# Mutating an antibody Fv against a bacterial DUF433 domain-containing protein

Target: MFQPTQYNLIQKTPGVCGGNARIRDTRIPVWTLVSFRQQGVSEQELLENYPGLNQQDLTAAWSYYAQHSAEIDQIIADDN

Starting Fv, numbered sequentially along each chain: VH: QVQLQQPGAELVKPGASVKLSCKASGYTFSSAYMHWVKQRPGHGLEWIGEIFPSNGGTNYNEKIQKKATLTADKSSSTAFMQLSSLTSEDSAVYYCARDTGSPYFDVWGAGTTVTVSS VL: DILLTQSPAILSVSPGERVSFSCRASQSIEKQLHWYQQRTNGSPRLLIKYADKLESGIPSRFSGSGSGTDFTLSINSVESEDIANYYCQQGKSLPLTFGSGTKLEIK

Computed backbone of the complex, before any changes:
Amino acid sequence: MFQPTQYNLIQKTPGVCGGNARIRDTRIPVWTLVSFRQQGVSEQELLENYPGLNQQDLTAAWSYYAQHSAEIDQIIADDN
Amino acid sequence: QVQLQQPGAELVKPGASVKLSCKASGYTFSSAYMHWVKQRPGHGLEWIGEIFPSNGGTNYNEKIQKKATLTADKSSSTAFMQLSSLTSEDSAVYYCARDTGSPYFDVWGAGTTVTVSS
Amino acid sequence: DILLTQSPAILSVSPGERVSFSCRASQSIEKQLHWYQQRTNGSPRLLIKYADKLESGIPSRFSGSGSGTDFTLSINSVESEDIANYYCQQGKSLPLTFGSGTKLEIK
């Protein structure tokens, strides 16, 4: 069933976060959250460091990564 | 441990330029905005601008005379602010500060004191 | 631009007293108000984020409250190490702005 309140939890905006996918209207890129997770940072620690985020936001970030891994992996690789 | 390292002092002549550095360590440099904040004695804290190191995108405080050019070098994890056409009003402490997307500044450098010789 | 007005300019108190710092925004910034401490010769240090969330490593005697345009930072029992300037900062819109600060002194 399609949810009528499908939030725009992930968006790309030219000039914000370098145009990278970000959480809602925040300035927190999905690739940053993915990179922290890959370094072993827990979800609880992420929420403490990003008090403007909630669990739904993290879930959206992971779902986005699962569907766009090549995009996100490339950004992380280019940054390293 | 997240750290932002800044040189302690710069002495410059009026009309010259100076390039201030802010070397980041302990986090993924491109994951956060880097901001620059000016503090003159008696004038509090004044936001200069920000850079997103992933692509070098910048925003500046348009309410003050634009003197700053912000750049970042991802390979050295270093943010830079070049101040040009210096006058005595540019004598101040200049901080770099990390913003992880909120924006608020959770880590600050120790500041660079710029003295423009009169 | 969003103007932040801090009052008073100076707070003088005795050790152990409760003190409150006021920050008023010229328009609603929801809870996007953050507080910093700056000791003499030090850099600013984040105390409170999002109006009321204590930053990790900050003593629990510090707290924040408010939303919209009226914000308060409180210290429930002042210690000598709390002598400093306190600044509020809004994160709602660019340009980012700071209040002019409140200096905390011991009588």

All structures and outcomes here were computed by prediction, not measured, and real binding may differ.

## Step 1: heavy T28V and E50M

Set against the starting design, heavy T28V with E50M was predicted to bind less well, and both mutations were dropped. Thr28 in CDR-H1 had only grazed the target's Trp31 and Asp79, whereas Glu50 in CDR-H2 had formed a salt bridge with its Arg27. Methionine cannot pair with that charge, making E50M the likelier culprit, but the mutations were not separated and the variant could not be placed reliably on the target.

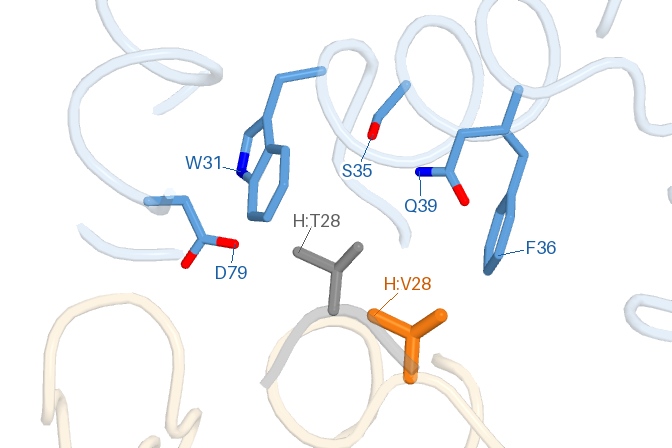
Heavy T28V near the target's Trp31 and Asp79, with the old side chain gray, the new one orange and target residues blue. Each close-up shows one of several predicted models, with close polar atoms joined by dashes; the text follows the consensus of the predictions, so the two can differ.

## Step 2: heavy S30K

The predicted verdict on heavy S30K was neutral, so the starting sequence remained the working design. Ser30 in CDR-H1 had rested against the target's Trp31 and Asp79, hydrogen bonding to the latter. Lysine might in principle pair with that aspartate, but the model settled on no trustworthy pose, leaving its contacts unknown.

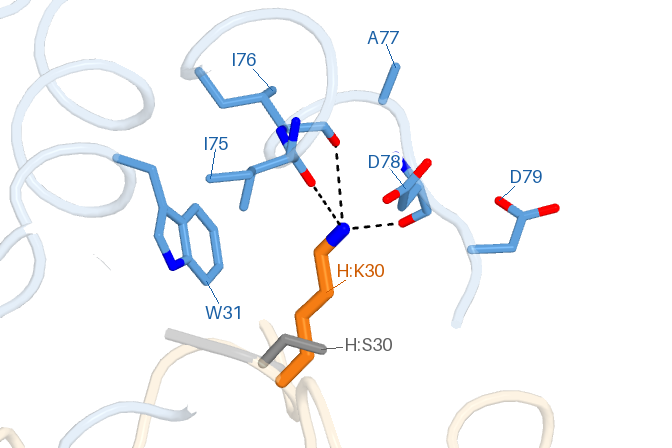
Heavy S30K beside the target's Trp31, Asp78 and Asp79.

## Step 3: heavy F52Y and S54H

With heavy F52Y and S54H, both in CDR-H2, predicted affinity went up, and the pair entered the working design. Phe52 had lain against the target's Cys17, Gly18 and Pro29. Tyrosine kept the Cys17 and Gly18 contacts and added a hydrogen bond to Trp31. Ser54 had just brushed the target's Asn20, while histidine reached Trp31 and Asp79 and hydrogen bonded to the backbone of Ile75.

Both new side chains combine a flat ring with a polar group, which plausibly suited this mixed aromatic and polar surface, though their shares of the gain are unknown. Heavy Asn55 meanwhile eased away from the target's Gly18.

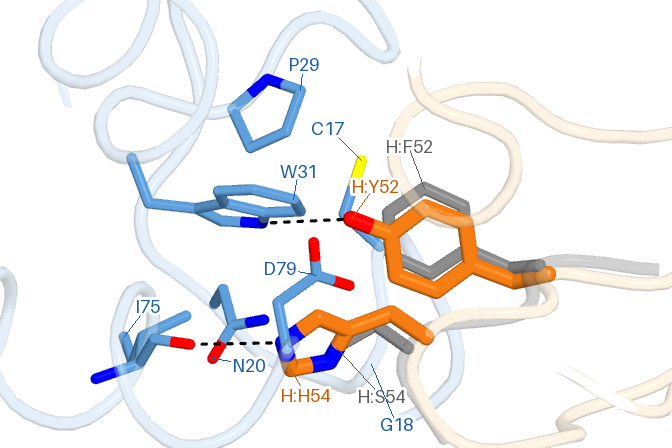
Heavy F52Y and S54H among the target's Cys17, Gly18, Trp31, Ile75 and Asp79.

## Step 4: heavy S102E

In the heavy S102E variant, the modelled interaction was strengthened, and the mutation was kept. Ser102 in CDR-H3 had made only glancing contact with the target's Ile28, and the longer glutamate packed against Thr26. No salt bridge appeared, so reach may have mattered more than charge. Light Tyr50 also lost its contacts with the target's Pro51 and Gly52, so the contacts explain the gain only partly.

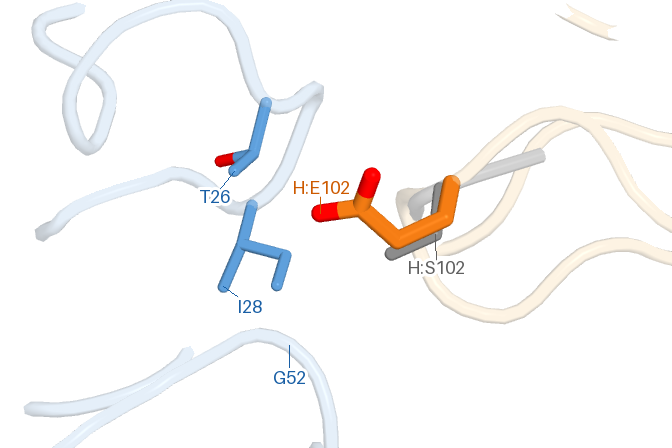
Heavy S102E with the target's Thr26, Ile28 and Gly52.

## Step 5: heavy Y104I

Heavy Y104I made for an essentially unchanged binder in the prediction and was not adopted. Tyrosine and isoleucine at this CDR-H3 position both merely skimmed the target's Pro51, so one bulky side chain apparently served as well as the other. Heavy Glu102 gained contact with that proline, and light Tyr50 returned to it and to Gly52, with no net benefit.

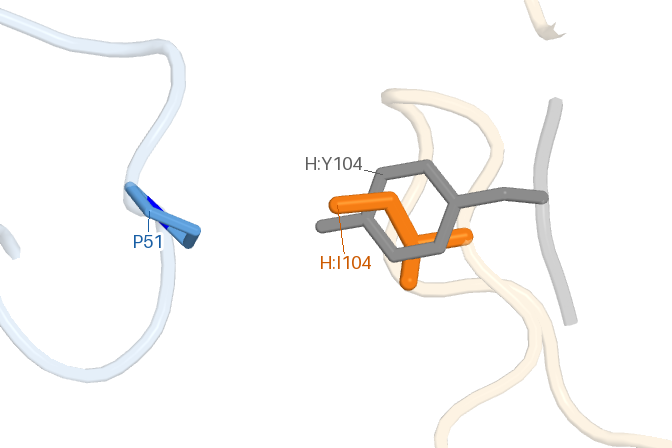
Heavy Y104I next to the target's Pro51.

## Step 6: heavy N55L

Compared with the working design, heavy N55L showed inferior predicted binding and was discarded. Leucine packed against the target's Gly18, which Asn55 had been touching only lightly, so the contacts do not account for the loss. Asparagine often stabilizes tight turns, and CDR-H2 may have needed that more than extra hydrophobic surface.

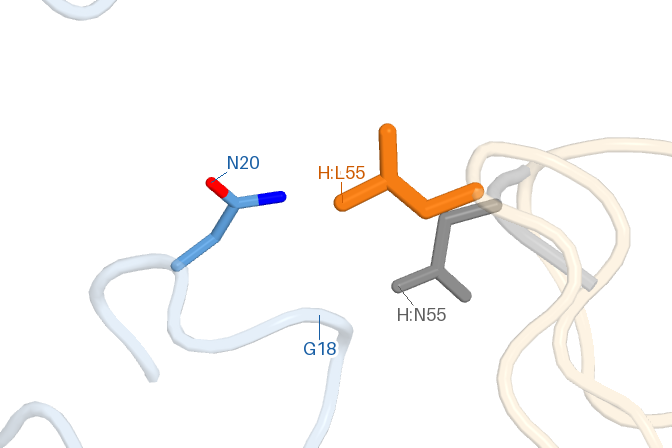
Heavy N55L near the target's Gly18 and Asn20.

## Step 7: heavy T100Y and G101R

For heavy T100Y with G101R, the computed verdict was a large loss, and neither was retained. In CDR-H3, Thr100 had sat at the fringe of the target's Ile28 and Tyr50, and Gly101 had made a backbone-to-backbone hydrogen bond with Arg27. The variant had no dependable pose. Replacing glycine may have disrupted that close approach while bringing a positive charge near the target's arginine, but crowding by the tyrosine could also have contributed.

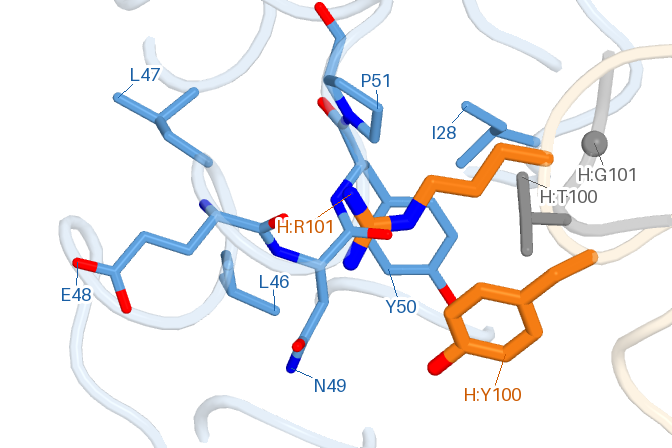
Heavy T100Y and G101R, laid onto the earlier design's pose, near the target's Ile28, Asn49, Tyr50 and Pro51.

## Step 8: heavy T100M

Heavy T100M raised predicted affinity and joined the working design. Where threonine had hardly reached the target's Tyr50, methionine packed against it, as a long, flexible, nonpolar chain readily does on an aromatic ring. Heavy Glu102, heavy Tyr104 and light Tyr50 all came to rest on the target's Pro51, suggesting a better seating of that whole loop. This evidently outweighed losing a salt bridge between heavy framework Lys74 and the target's Asp79.

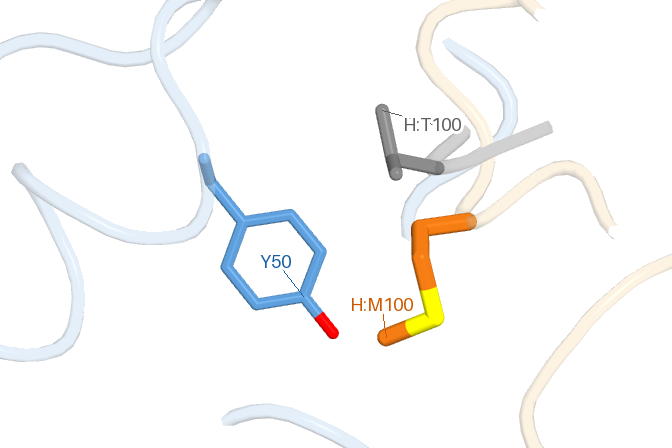
Heavy T100M beside the target's Tyr50.

## Step 9: heavy Y104A

The heavy Y104A mutation weakened the predicted interaction, so tyrosine stayed. Its ring had by now been packing on the target's Pro51, and alanine kept no lasting contact. Heavy Glu102 also lost its hold on Pro51 and a hydrogen bond to the target's Gly52 backbone. Since isoleucine had been tolerated earlier, position 104 probably needed bulk, partly to support its neighbour, more than it needed an aromatic ring.

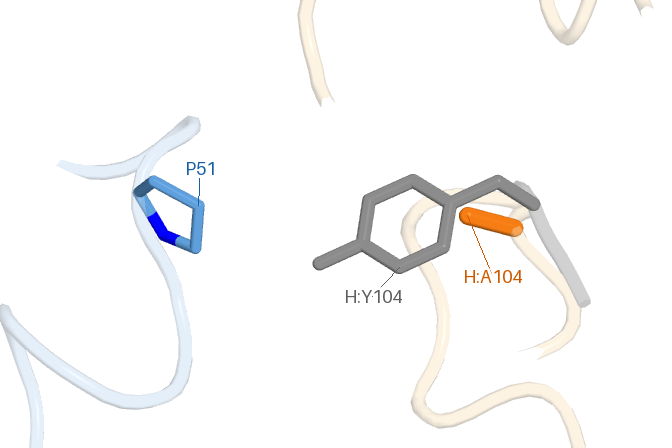
Heavy Y104A and the target's Pro51.

## Step 10: heavy Y33W, H35Q and E102Y

Together, heavy Y33W, H35Q and E102Y made for a far worse predicted binder, and all were set aside. In CDR-H1, Trp33 packed on the target's Cys17 and Arg27 but lacked the hydrogen bond Tyr33 had made to the Cys17 backbone. Gln35, like His35, scarcely met Arg27. Tyr102 lay against the target's Asn49 and Tyr50, giving up the glutamate's Pro51 contact and Gly52 hydrogen bond.

CDR-H3 appeared to shift. Heavy Met100 gained contacts with the target's Phe36 and Tyr50, and heavy Tyr104 with Asn49, but heavy Gly101 lost its backbone bond to Arg27 and heavy Tyr52 left Gly18. The new contacts seemingly could not replace the original hydrogen bonds to the target's backbone, though no single mutation can be blamed.

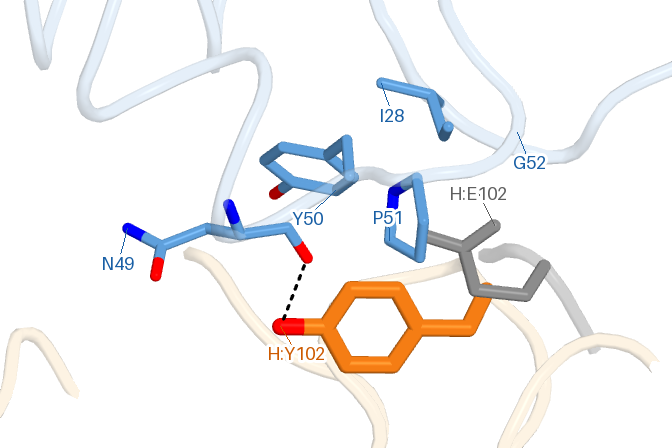
Heavy E102Y with the target's Asn49, Tyr50, Pro51 and Gly52.

## Step 11: heavy P103L

Measured against the working design in the model, heavy P103L had superior predicted binding and was carried forward. Pro103 in CDR-H3 had made no consistent contact, whereas leucine packed against the target's Arg27, whose long aliphatic stem can accommodate a nonpolar partner. Removing proline may also have let the loop relax, since heavy Glu102 now reached the target's Ile28 and Tyr50. Farther off, heavy His54 gained a hydrogen bond to Asp79.

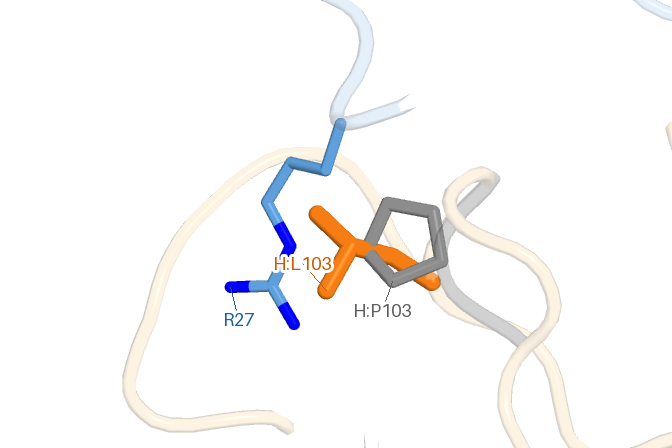
Heavy P103L alongside the target's Arg27.

## Step 12: light Q32K

Light Q32K came out neutral in the prediction and was not taken up at this step. Gln32 in CDR-L1 had had no stable partner, and lysine formed a salt bridge with the target's Asp25. Such pairs can contribute little when exposed, because both charges must give up favourable contact with water.

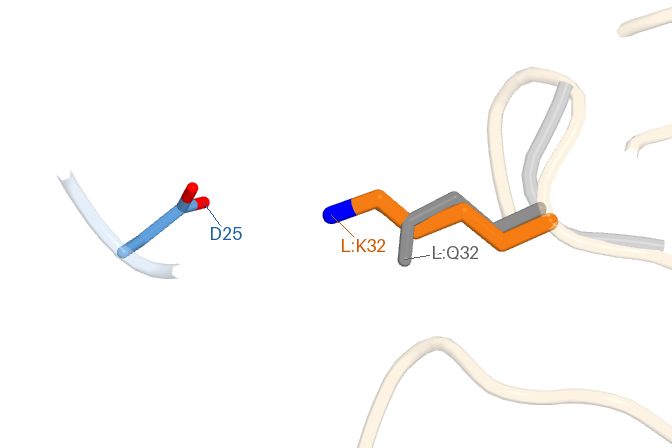
Light Q32K and the target's Asp25.

## Step 13: heavy F105L and light K53L

Predicted affinity stayed flat with heavy F105L and light K53L, leaving the working design unaltered. Heavy position 105 in CDR-H3 had no persistent target contact with either side chain. Light position 53 in CDR-L2 only brushed the target's Pro51, whether lysine or leucine. Both were probably too peripheral to matter much.

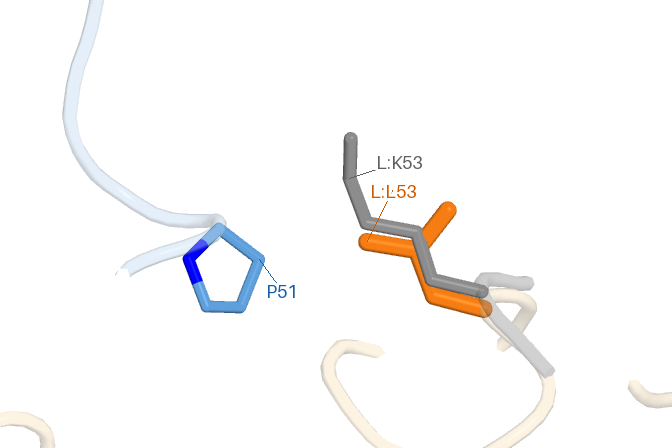
Light K53L near the target's Pro51.

## Step 14: heavy S31V with light Q32K and K53L

Combining heavy S31V with light Q32K and K53L strengthened the modelled interaction, and all three were kept. Heavy Ser31 had been in marginal contact with the target's Trp31 and Thr32. Valine packed against Thr32 and Phe36, a helical patch well suited to a compact, branched hydrophobe. Light Lys32 again paired with the target's Asp25 and light Leu53 stayed at the edge of Pro51, while heavy Asp99 lost a salt bridge to Arg27.

The earlier neutral results with the light mutations point to valine as the likely contributor, but it was never tried alone, and a joint effect remains possible.

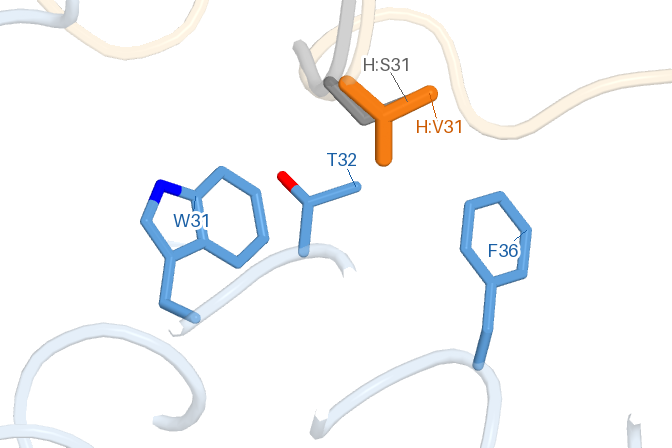
Heavy S31V with the target's Trp31, Thr32 and Phe36.

## Step 15: heavy Y52I

Heavy Y52I made for a much poorer predicted binder and was rejected. Tyr52 had covered the target's Cys17 and Gly18 and hydrogen bonded to Trp31, while isoleucine held no steady contact. Heavy Tyr33 also lost its bond to the Cys17 backbone, and heavy Glu102 slipped off Pro51. As phenylalanine had also packed here, a flat ring seems to have been the requirement, both to meet the target's loop and to position neighbouring residues.

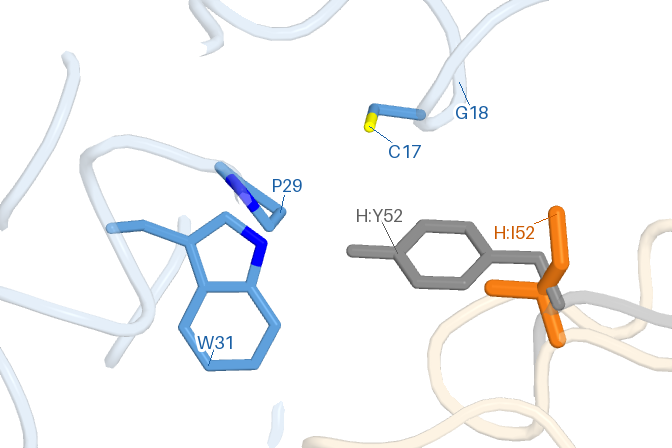
Heavy Y52I near the target's Cys17, Gly18, Pro29 and Trp31.

## The final design and what the target wants

The best design came from step 14, carrying heavy S31V, F52Y, S54H, T100M, S102E and P103L with light Q32K and K53L. It was predicted to bind far better than the start, with a confidently modelled interface.

Final sequence: VH: QVQLQQPGAELVKPGASVKLSCKASGYTFSVAYMHWVKQRPGHGLEWIGEIYPHNGGTNYNEKIQKKATLTADKSSSTAFMQLSSLTSEDSAVYYCARDMGELYFDVWGAGTTVTVSS VL: DILLTQSPAILSVSPGERVSFSCRASQSIEKKLHWYQQRTNGSPRLLIKYADLLESGIPSRFSGSGSGTDFTLSINSVESEDIANYYCQQGKSLPLTFGSGTKLEIK

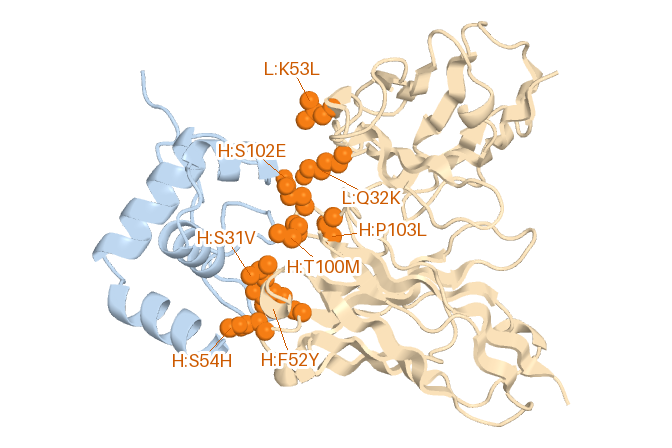
The whole final complex, with the target pale blue, the binder pale orange and side chains that differ from the start as orange spheres.

The predictions favoured a mainly heavy-chain interface built around the target's Arg27, with an acid at heavy 50 to pair with it, glycine at heavy 101 to meet its backbone and leucine at heavy 103 alongside. For the target's Cys17–Gly18 loop, they favoured tyrosines at heavy 33 and 52, offering both rings and hydrogen bonds. Around its Trp31 and Asp79, the preferred arrangement was polar, with heavy Ser30, His54 and Lys74, while heavy Val31 covered the neighbouring Thr32 and Phe36.

Along the target's Tyr50–Gly52 loop, the model preferred a flexible hydrophobe at heavy 100, glutamate at heavy 102 and a bulky residue at heavy 104, backed by light Lys49 and Tyr50. The salt bridge from light 32 brought no predicted gain by itself.

The predictions argued against replacing the ring at heavy 52 with a branched aliphatic chain, shrinking heavy 104 or putting leucine at heavy 55. They also disfavoured combinations that removed heavy Glu50, Gly101, or Tyr33 together with Glu102. Added packing tended to help when the existing hydrogen bonds to the target's backbone were left intact.